# Side-chain edits in a minibinder against N-acyl-L-amino acid amidohydrolase

The starting design was a 64-residue minibinder modelled against N-acyl-L-amino acid amidohydrolase, possibly a single domain of that enzyme.

Target sequence: MNQEKARLAGEIKARVNELESQLVAIRRDIHAHPELGFDTLRTASLVTDYLQALGLNPRTGVGRSGVVVDIDGAEPGKTLLLRADMDALPIHEQTGLPFASRYPGKMHACGHDIHTATMLGVATILPHYRQQLKRPGPADIPARGRDARKWR

Starting binder sequence: RYRRVARLPRDATLEELLLAVLDAADDVGGARKVRIFVLASPDPPIEIAASDDDDEEEFARRFQ

Modelled complex:
Amino acid sequence: MNQEKARLAGEIKARVNELESQLVAIRRDIHAHPELGFDTLRTASLVTDYLQALGLNPRTGVGRSGVVVDIDGAEPGKTLLLRADMDALPIHEQTGLPFASRYPGKMHACGHDIHTATMLGVATILPHYRQQLKRPGPADIPARGRDARKWR
Amino acid sequence: RYRRVARLPRDATLEELLLAVLDAADDVGGARKVRIFVLASPDPPIEIAASDDDDEEEFARRFQ
């Protein structure tokens, strides 16, 4: 666990660093074009296009304007659920940032743009770790307390 | 049945979330899939949940 988890964490950090500039650009694009309520079609299309480009199979129109995608793990096991939201708030942005909202009275003031980009990052990186999603088999259990049985 | 497995700070990084997903998979005895919902709904926490149910429309309705 300790050395393998540390190596895994280091590998994940490197992959995140490699992806960071792309995700920042996506976040900033969403931030500049905020959408309110269920009227989130631009963001949903961006999310869908990104996921399709990864070779995944997003489903659109879930609920109202939601996008859902599955990342394969390994049987047996549960379905883990993650969620981000696409909607912004009816707030006039006064930050002066280069990527500030281009739409008076609309702003991602709650960070949903960041959360959406983060989920795209999960979809990009997590497939590399399918092995780590599976239920540990008997051979994967540490040797302590199972000396003679580890080779069954 | 839906249950929360983990909750992260709103400012959790992608690295922290990825590690939390792997930890959640271990905690629940393996993940056959990770389903990502990108919805339109007010202000949810960042959380990882587990379910035996595959009905994504029912899940989306609960949070919209």

The binder's first helix lay against a hydrophobic target surface including Ile12, Val122 and Leu126. Its second strand (residues 33–39) ran between two target strands, pairing with Val67–Ile71 and Leu80–Ala84, and its third strand paired with target Thr79 and Leu81.

All structures were computed, and every effect reflects a prediction of interface quality rather than a measurement. Each mutant was made from, and compared with, the best design so far, called the template. Edited residues always belong to the binder.

## Ile46→Val

Ile46, in the third strand, rested against target His115. Shortening it left predicted binding unchanged, and the template was retained. Valine hardly reached the histidine, suggesting that this contact contributed little.

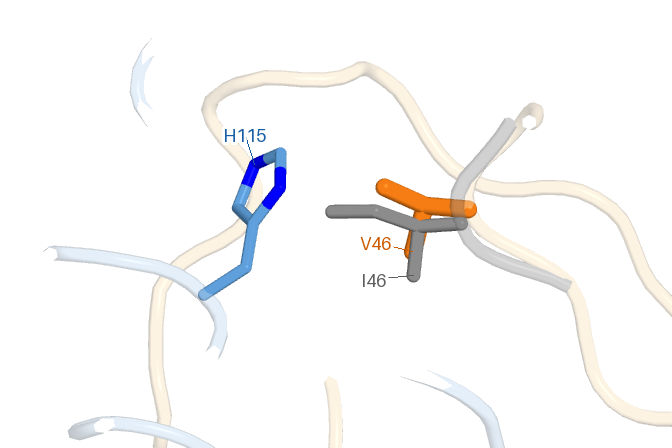
Ile46→Val beside target His115, with the old side chain gray, the new one orange and target residues blue. Throughout, dashed lines are the polar contacts of just the one model drawn; the text counts only contacts that most of the models share.

## Arg10→Lys, Arg32→Val, Phe37→His and Ala50→Ser

Arg10 hydrogen-bonded to target Cys110 and His115, Arg32 formed a salt bridge with target Glu75, Phe37 touched target Val68, and Ala50 grazed the target strand. The mutant ranked worse and was discarded. Lys10 lost the Cys110 bond, and Val32 exchanged its loop contacts for target Leu133, while His37 preserved the strand pairing. Either disrupted loop may have been responsible.

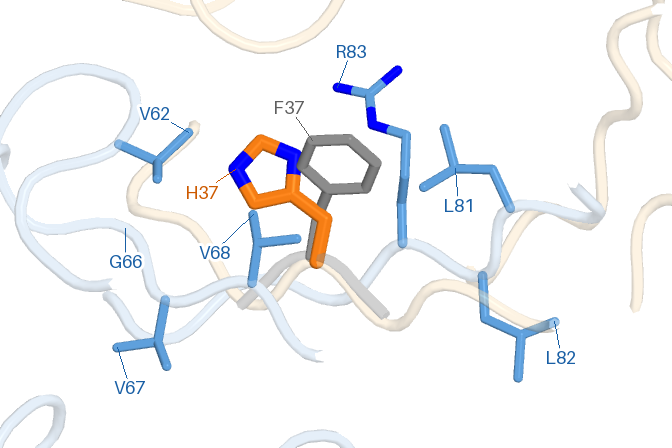
Phe37→His with target Val68, Leu81 and Arg83.

## Arg32→Glu, Ser41→Gly, Ala49→Asp and Ala50→Val

Arg32 bridged to target Glu75, Ser41 bonded to target Arg83, Ala49 paired with target Leu81, and Ala50 made only marginal contact. Together these edits were predicted to strengthen binding, and the mutant became the template. Val50 now packed against target Lys78 and Leu80, plausibly helping as a larger, strand-favoring residue. Glu32 traded the salt bridge for a bond to the target Gly77 backbone, and binder Pro42 replaced Ser41 as a partner of Arg83. No edit could be credited alone.

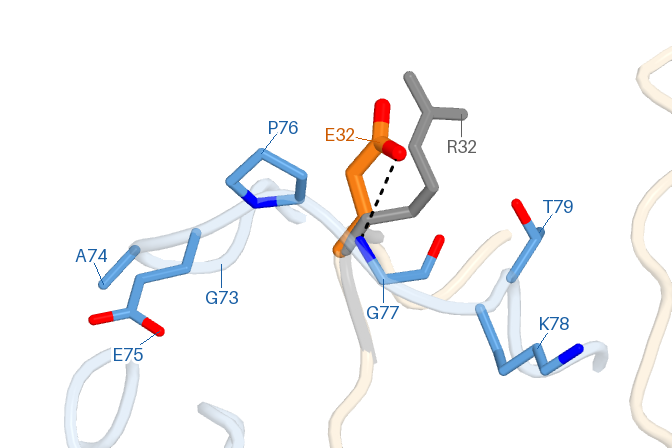
Arg32→Glu beside the target segment Gly73–Thr79.

## Gly29→Tyr

Gly29, just beyond the first helix, scarcely touched target Arg135. Tyrosine was predicted to be tolerated but was not adopted. It lay against Arg135, probably too peripheral a contact to matter.

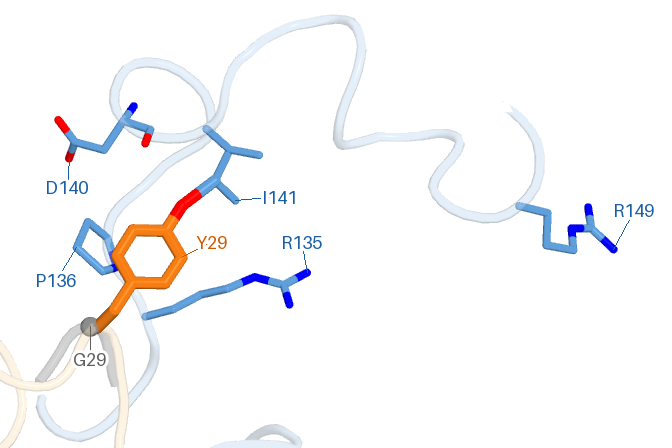
Gly29→Tyr near target Arg135 and Pro136.

## Leu19→Glu, Glu32→Ser, Val38→Ile and Gly41→Ser

Leu19 touched target Ala9, Glu32 bonded to the target Gly77 backbone, Val38 contacted target Val47 and Met86, and Gly41 bonded to target Asp87. Predicted binding was reduced, so the template stood. Ile38 additionally reached target Met119, and both serines added hydrogen bonds, although binder Pro42 lost its bond to target Arg83. The contacts offered no clear explanation.

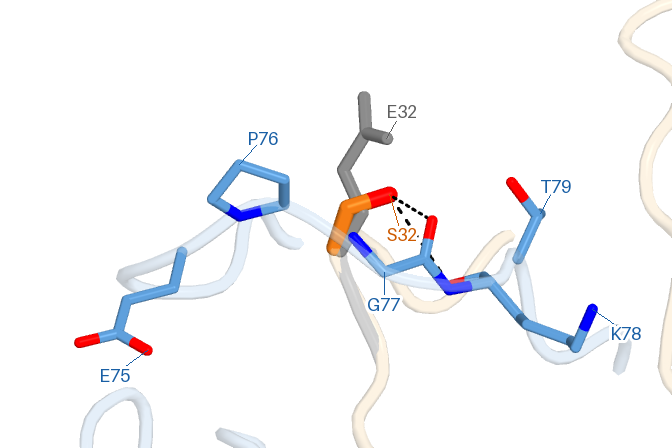
Glu32→Ser beside target Glu75–Thr79.

## Glu56→Pro

Glu56, in the second helix, formed a salt bridge with target Arg59 and touched target Val62 and Val68. The mutant ranked level with the template, which was kept. Proline only brushed Arg59 and Val62, so the salt bridge appeared dispensable.

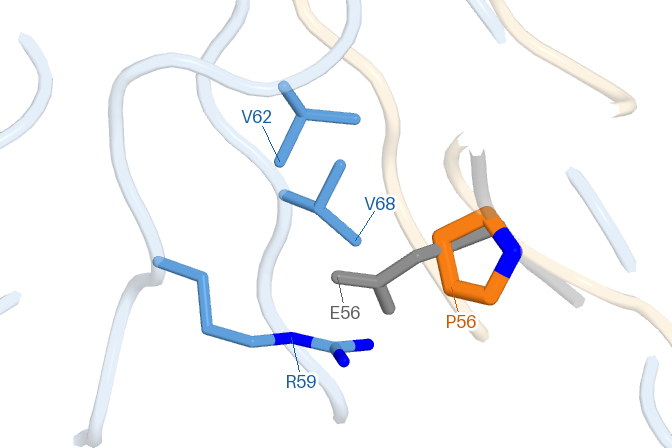
Glu56→Pro with target Arg59, Val62 and Val68.

## Leu19→Val, Val34→Thr, Ile48→Gly and Ala60→Arg

Val34 and Ile48 both packed against target Leu80 and Leu82, while Leu19 touched target Ala9 and Ala60 touched target Val62. The combination was predicted to weaken binding and was dropped. Gly48 and Arg60 made no lasting contact, Val19 made little, and Thr34 placed a hydroxyl among target leucines. Poorer hydrophobic packing was a likely cause.

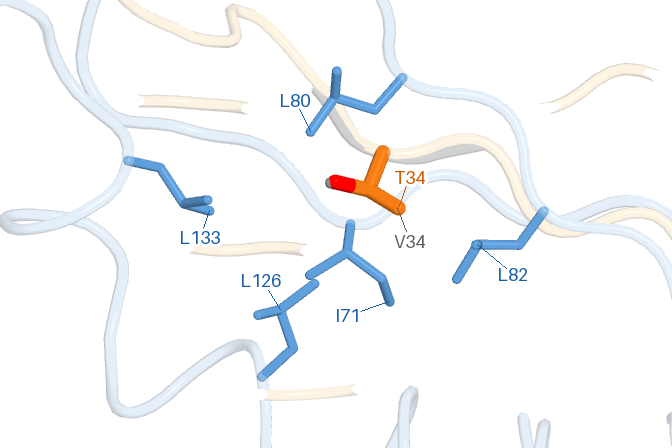
Val34→Thr among target Ile71, Leu80, Leu82, Leu126 and Leu133.

## Leu18→Phe, Val34→Tyr, Ile48→Met and Gln64→Val

Leu18 lay against target Ile12, Val122, Ile125 and Leu126. Val34 and Ile48 shared target Leu80 and Leu82, and Gln64 touched target Phe38. This mutant ranked worse and was set aside. Phe18 and Val64 extended their contacts, but Tyr34 lost target Leu82 and Leu133, and Met48 lost Leu80. The leucine cluster may have been too tight for an aromatic ring at position 34.

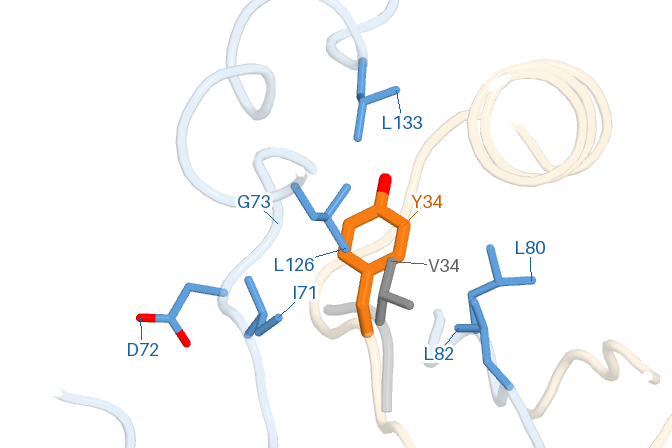
Val34→Tyr with target Gly73, Leu80, Leu82, Leu126 and Leu133.

## Leu17→Gly, Leu18→Glu, Pro42→Leu and Asp43→Ile

Leu17 and Leu18 met the target helix around Val122, while Pro42 and Asp43 bonded to target Arg83 and His112, respectively. Predicted binding was sharply reduced, and the edits were rejected. Gly17 lost its packing, Glu18 put a carboxylate among hydrophobic side chains, and both loop bonds disappeared. Burying a charge and placing glycine within a helix were plausibly both costly.

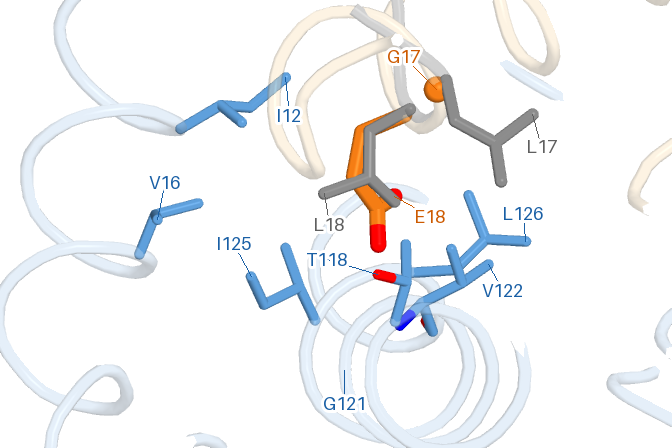
Leu18→Glu and Leu17→Gly facing target Ile12, Val122, Ile125 and Leu126.

## Arg10→Leu, Leu18→Phe, Arg35→Leu and Phe59→Asp

Arg10 bonded to the target Cys110 backbone, Leu18 packed around target Val122, Arg35 formed a salt bridge with target Asp70, and Phe59 touched target Leu81. The set was predicted to be damaging and was not kept. Both arginine interactions vanished, Asp59 brought charge against Leu81, and Phe18 reached target Tyr129. Any of these might have contributed, including Phe18, which had now appeared in two lower-ranking mutants.

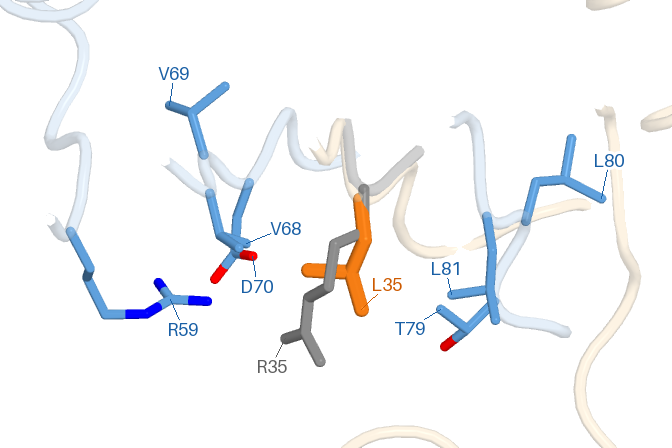
Arg35→Leu with target Arg59, Asp70, Thr79 and Leu81.

## Ile36→Val

Ile36, midway along the second strand, contacted target Val69, Leu82, Met119, Val122 and Ala123. Predicted binding was unchanged, as was the template. Valine kept the backbone pairing and its contacts with Leu82 and Met119, which apparently sufficed.

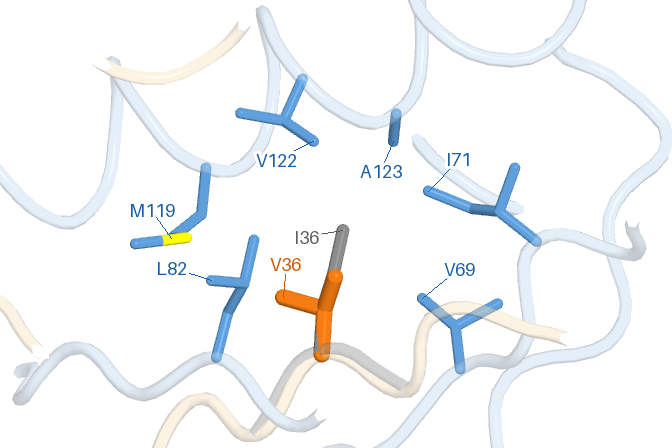
Ile36→Val among target Val69, Leu82, Met119, Val122 and Ala123.

## Pro45→Gly

Pro45, in the loop before the third strand, had no persistent target contact. Its replacement was predicted to be advantageous and was carried forward. Glycine made no such contact either, so the gain may have come indirectly, from a less constrained loop.

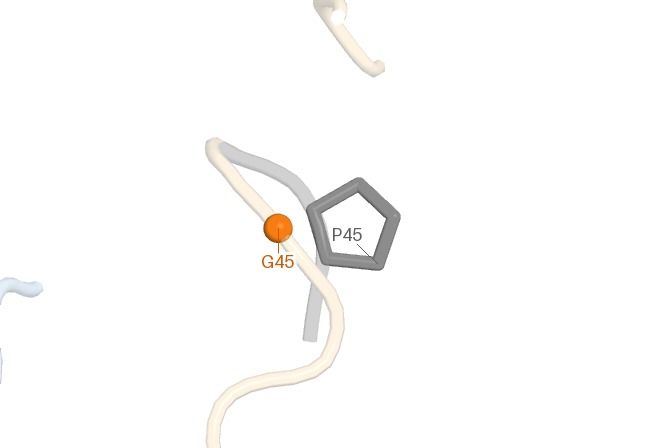
Pro45→Gly, with no target residue near enough to be drawn.

## Val28→Thr, Phe37→Leu, Ser51→Ala and Glu56→Ala

Val28 touched target Lys78 and Leu80, Phe37 touched target Val68, Leu81 and Arg83, Ser51 paired with target Thr79, and Glu56 bridged to target Arg59. The mutant ranked far worse and was abandoned. Thr28 and Ala56 largely withdrew from the target and Leu37 lost Arg83, though strand pairing survived. Since the salt bridge had already appeared dispensable, several small losses may have accumulated.

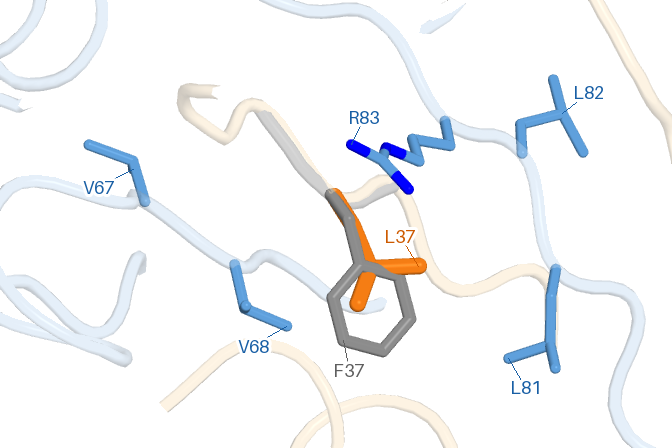
Phe37→Leu with target Val68, Leu81 and Arg83.

## Gly29→Ala, Phe37→Asn, Leu39→Ile and Asp54→Ala

Gly29 grazed target Arg135, Phe37 and Leu39 paired with the target strand and touched its Arg83, and Asp54 had no stable partner. These edits were predicted to be tolerated, without displacing the template. Asn37 gave up the ring's packing but bonded to the target Leu82 backbone, Ile39 behaved like leucine, and Ala54 reached target Thr79. An aromatic residue at position 37 therefore seemed unnecessary, at least in this combination.

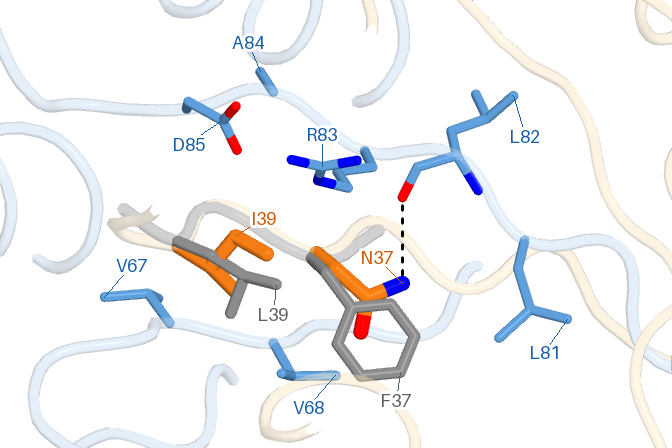
Phe37→Asn and Leu39→Ile along target Leu81–Asp85.

## Pro9→Ser, Asp49→Leu, Glu56→Pro and Glu58→Ala

Pro9 and Glu58 lacked steady target contacts, Asp49 lay against target Leu81, and Glu56 bridged to target Arg59. Predicted binding was improved, and all four edits entered the template. Leu49 kept the backbone pairing while giving Leu81 a nonpolar neighbor, and Pro56 rested on target Val68. Because Pro56 alone had been neutral earlier, Leu49 was a plausible contributor, though it was never isolated.

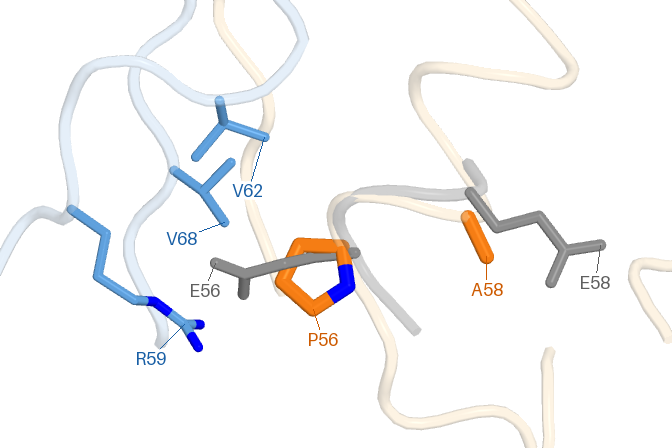
Glu56→Pro and Glu58→Ala, with target Arg59, Val62 and Val68.

## Lys33→Glu, Val38→Phe, Ala40→Ile and Glu57→Met

Lys33 lay beside target Asp70, Val38 contacted target Val47 and Met86, Ala40 touched target Phe38 and Asp87, and Glu57 bonded to the target Gly63 backbone. The edits were predicted to weaken binding and were not retained. Glu33 approached the like charges of target Asp70 and Asp72, Phe38 and Ile40 contacted more residues, and Met57 lost the bond. Repulsion or crowding could account for the decline.

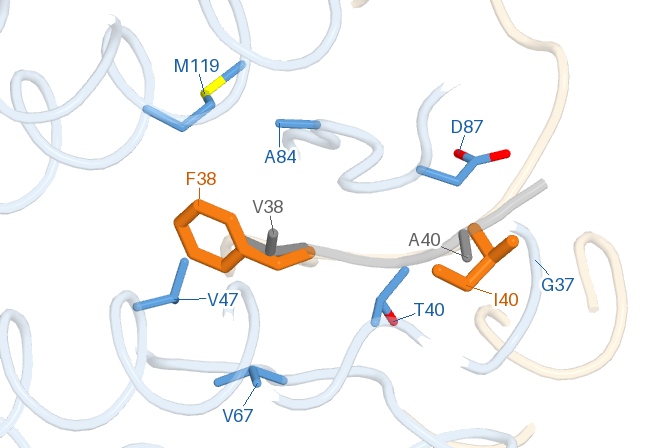
Val38→Phe and Ala40→Ile with target Gly37, Val47, Asp87 and Met119.

## The final design and the target's preferences

The best design carried Pro9→Ser, Arg32→Glu, Ser41→Gly, Pro45→Gly, Ala49→Leu (by way of aspartate), Ala50→Val, Glu56→Pro and Glu58→Ala. It ranked far better than the start, with a confidently predicted interface.

Final binder sequence: RYRRVARLSRDATLEELLLAVLDAADDVGGAEKVRIFVLAGPDPGIEILVSDDDDPEAFARRFQ

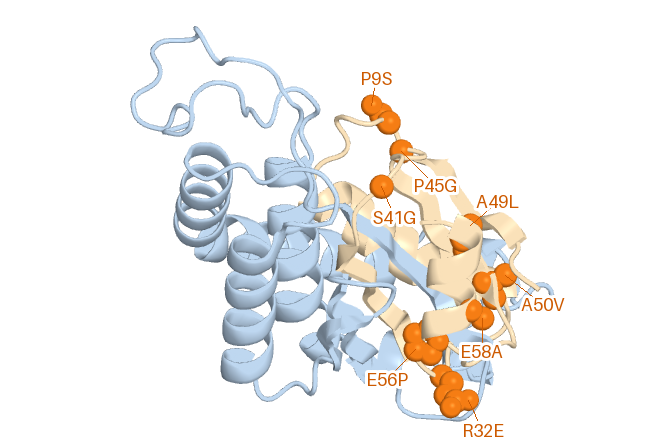
The final complex, with the target pale blue, the binder pale orange and side chains differing from the start as orange spheres.

The predictions favored a binder that paired its backbone with the target strands through positions 33–39 and 49–51, and covered the target helices with leucines at 14, 17 and 18. They favored aliphatic side chains around target Leu80–Leu82 (binder Val34, Ile48, Leu49 and Val50), isoleucine or valine at 36, and glycine at 45. The better designs also kept Arg10 near target Cys110, and Lys33 and Arg35 near target Asp70. Positions 29, 46 and 56 accepted some change.

Mostly on the evidence of combined edits, the predictions argued against charge or glycine at the helix's hydrophobic face, polar or bulky residues at 34, enlargement at 18 or 38, and an acid at 33. Additional contacts did not by themselves improve predicted binding.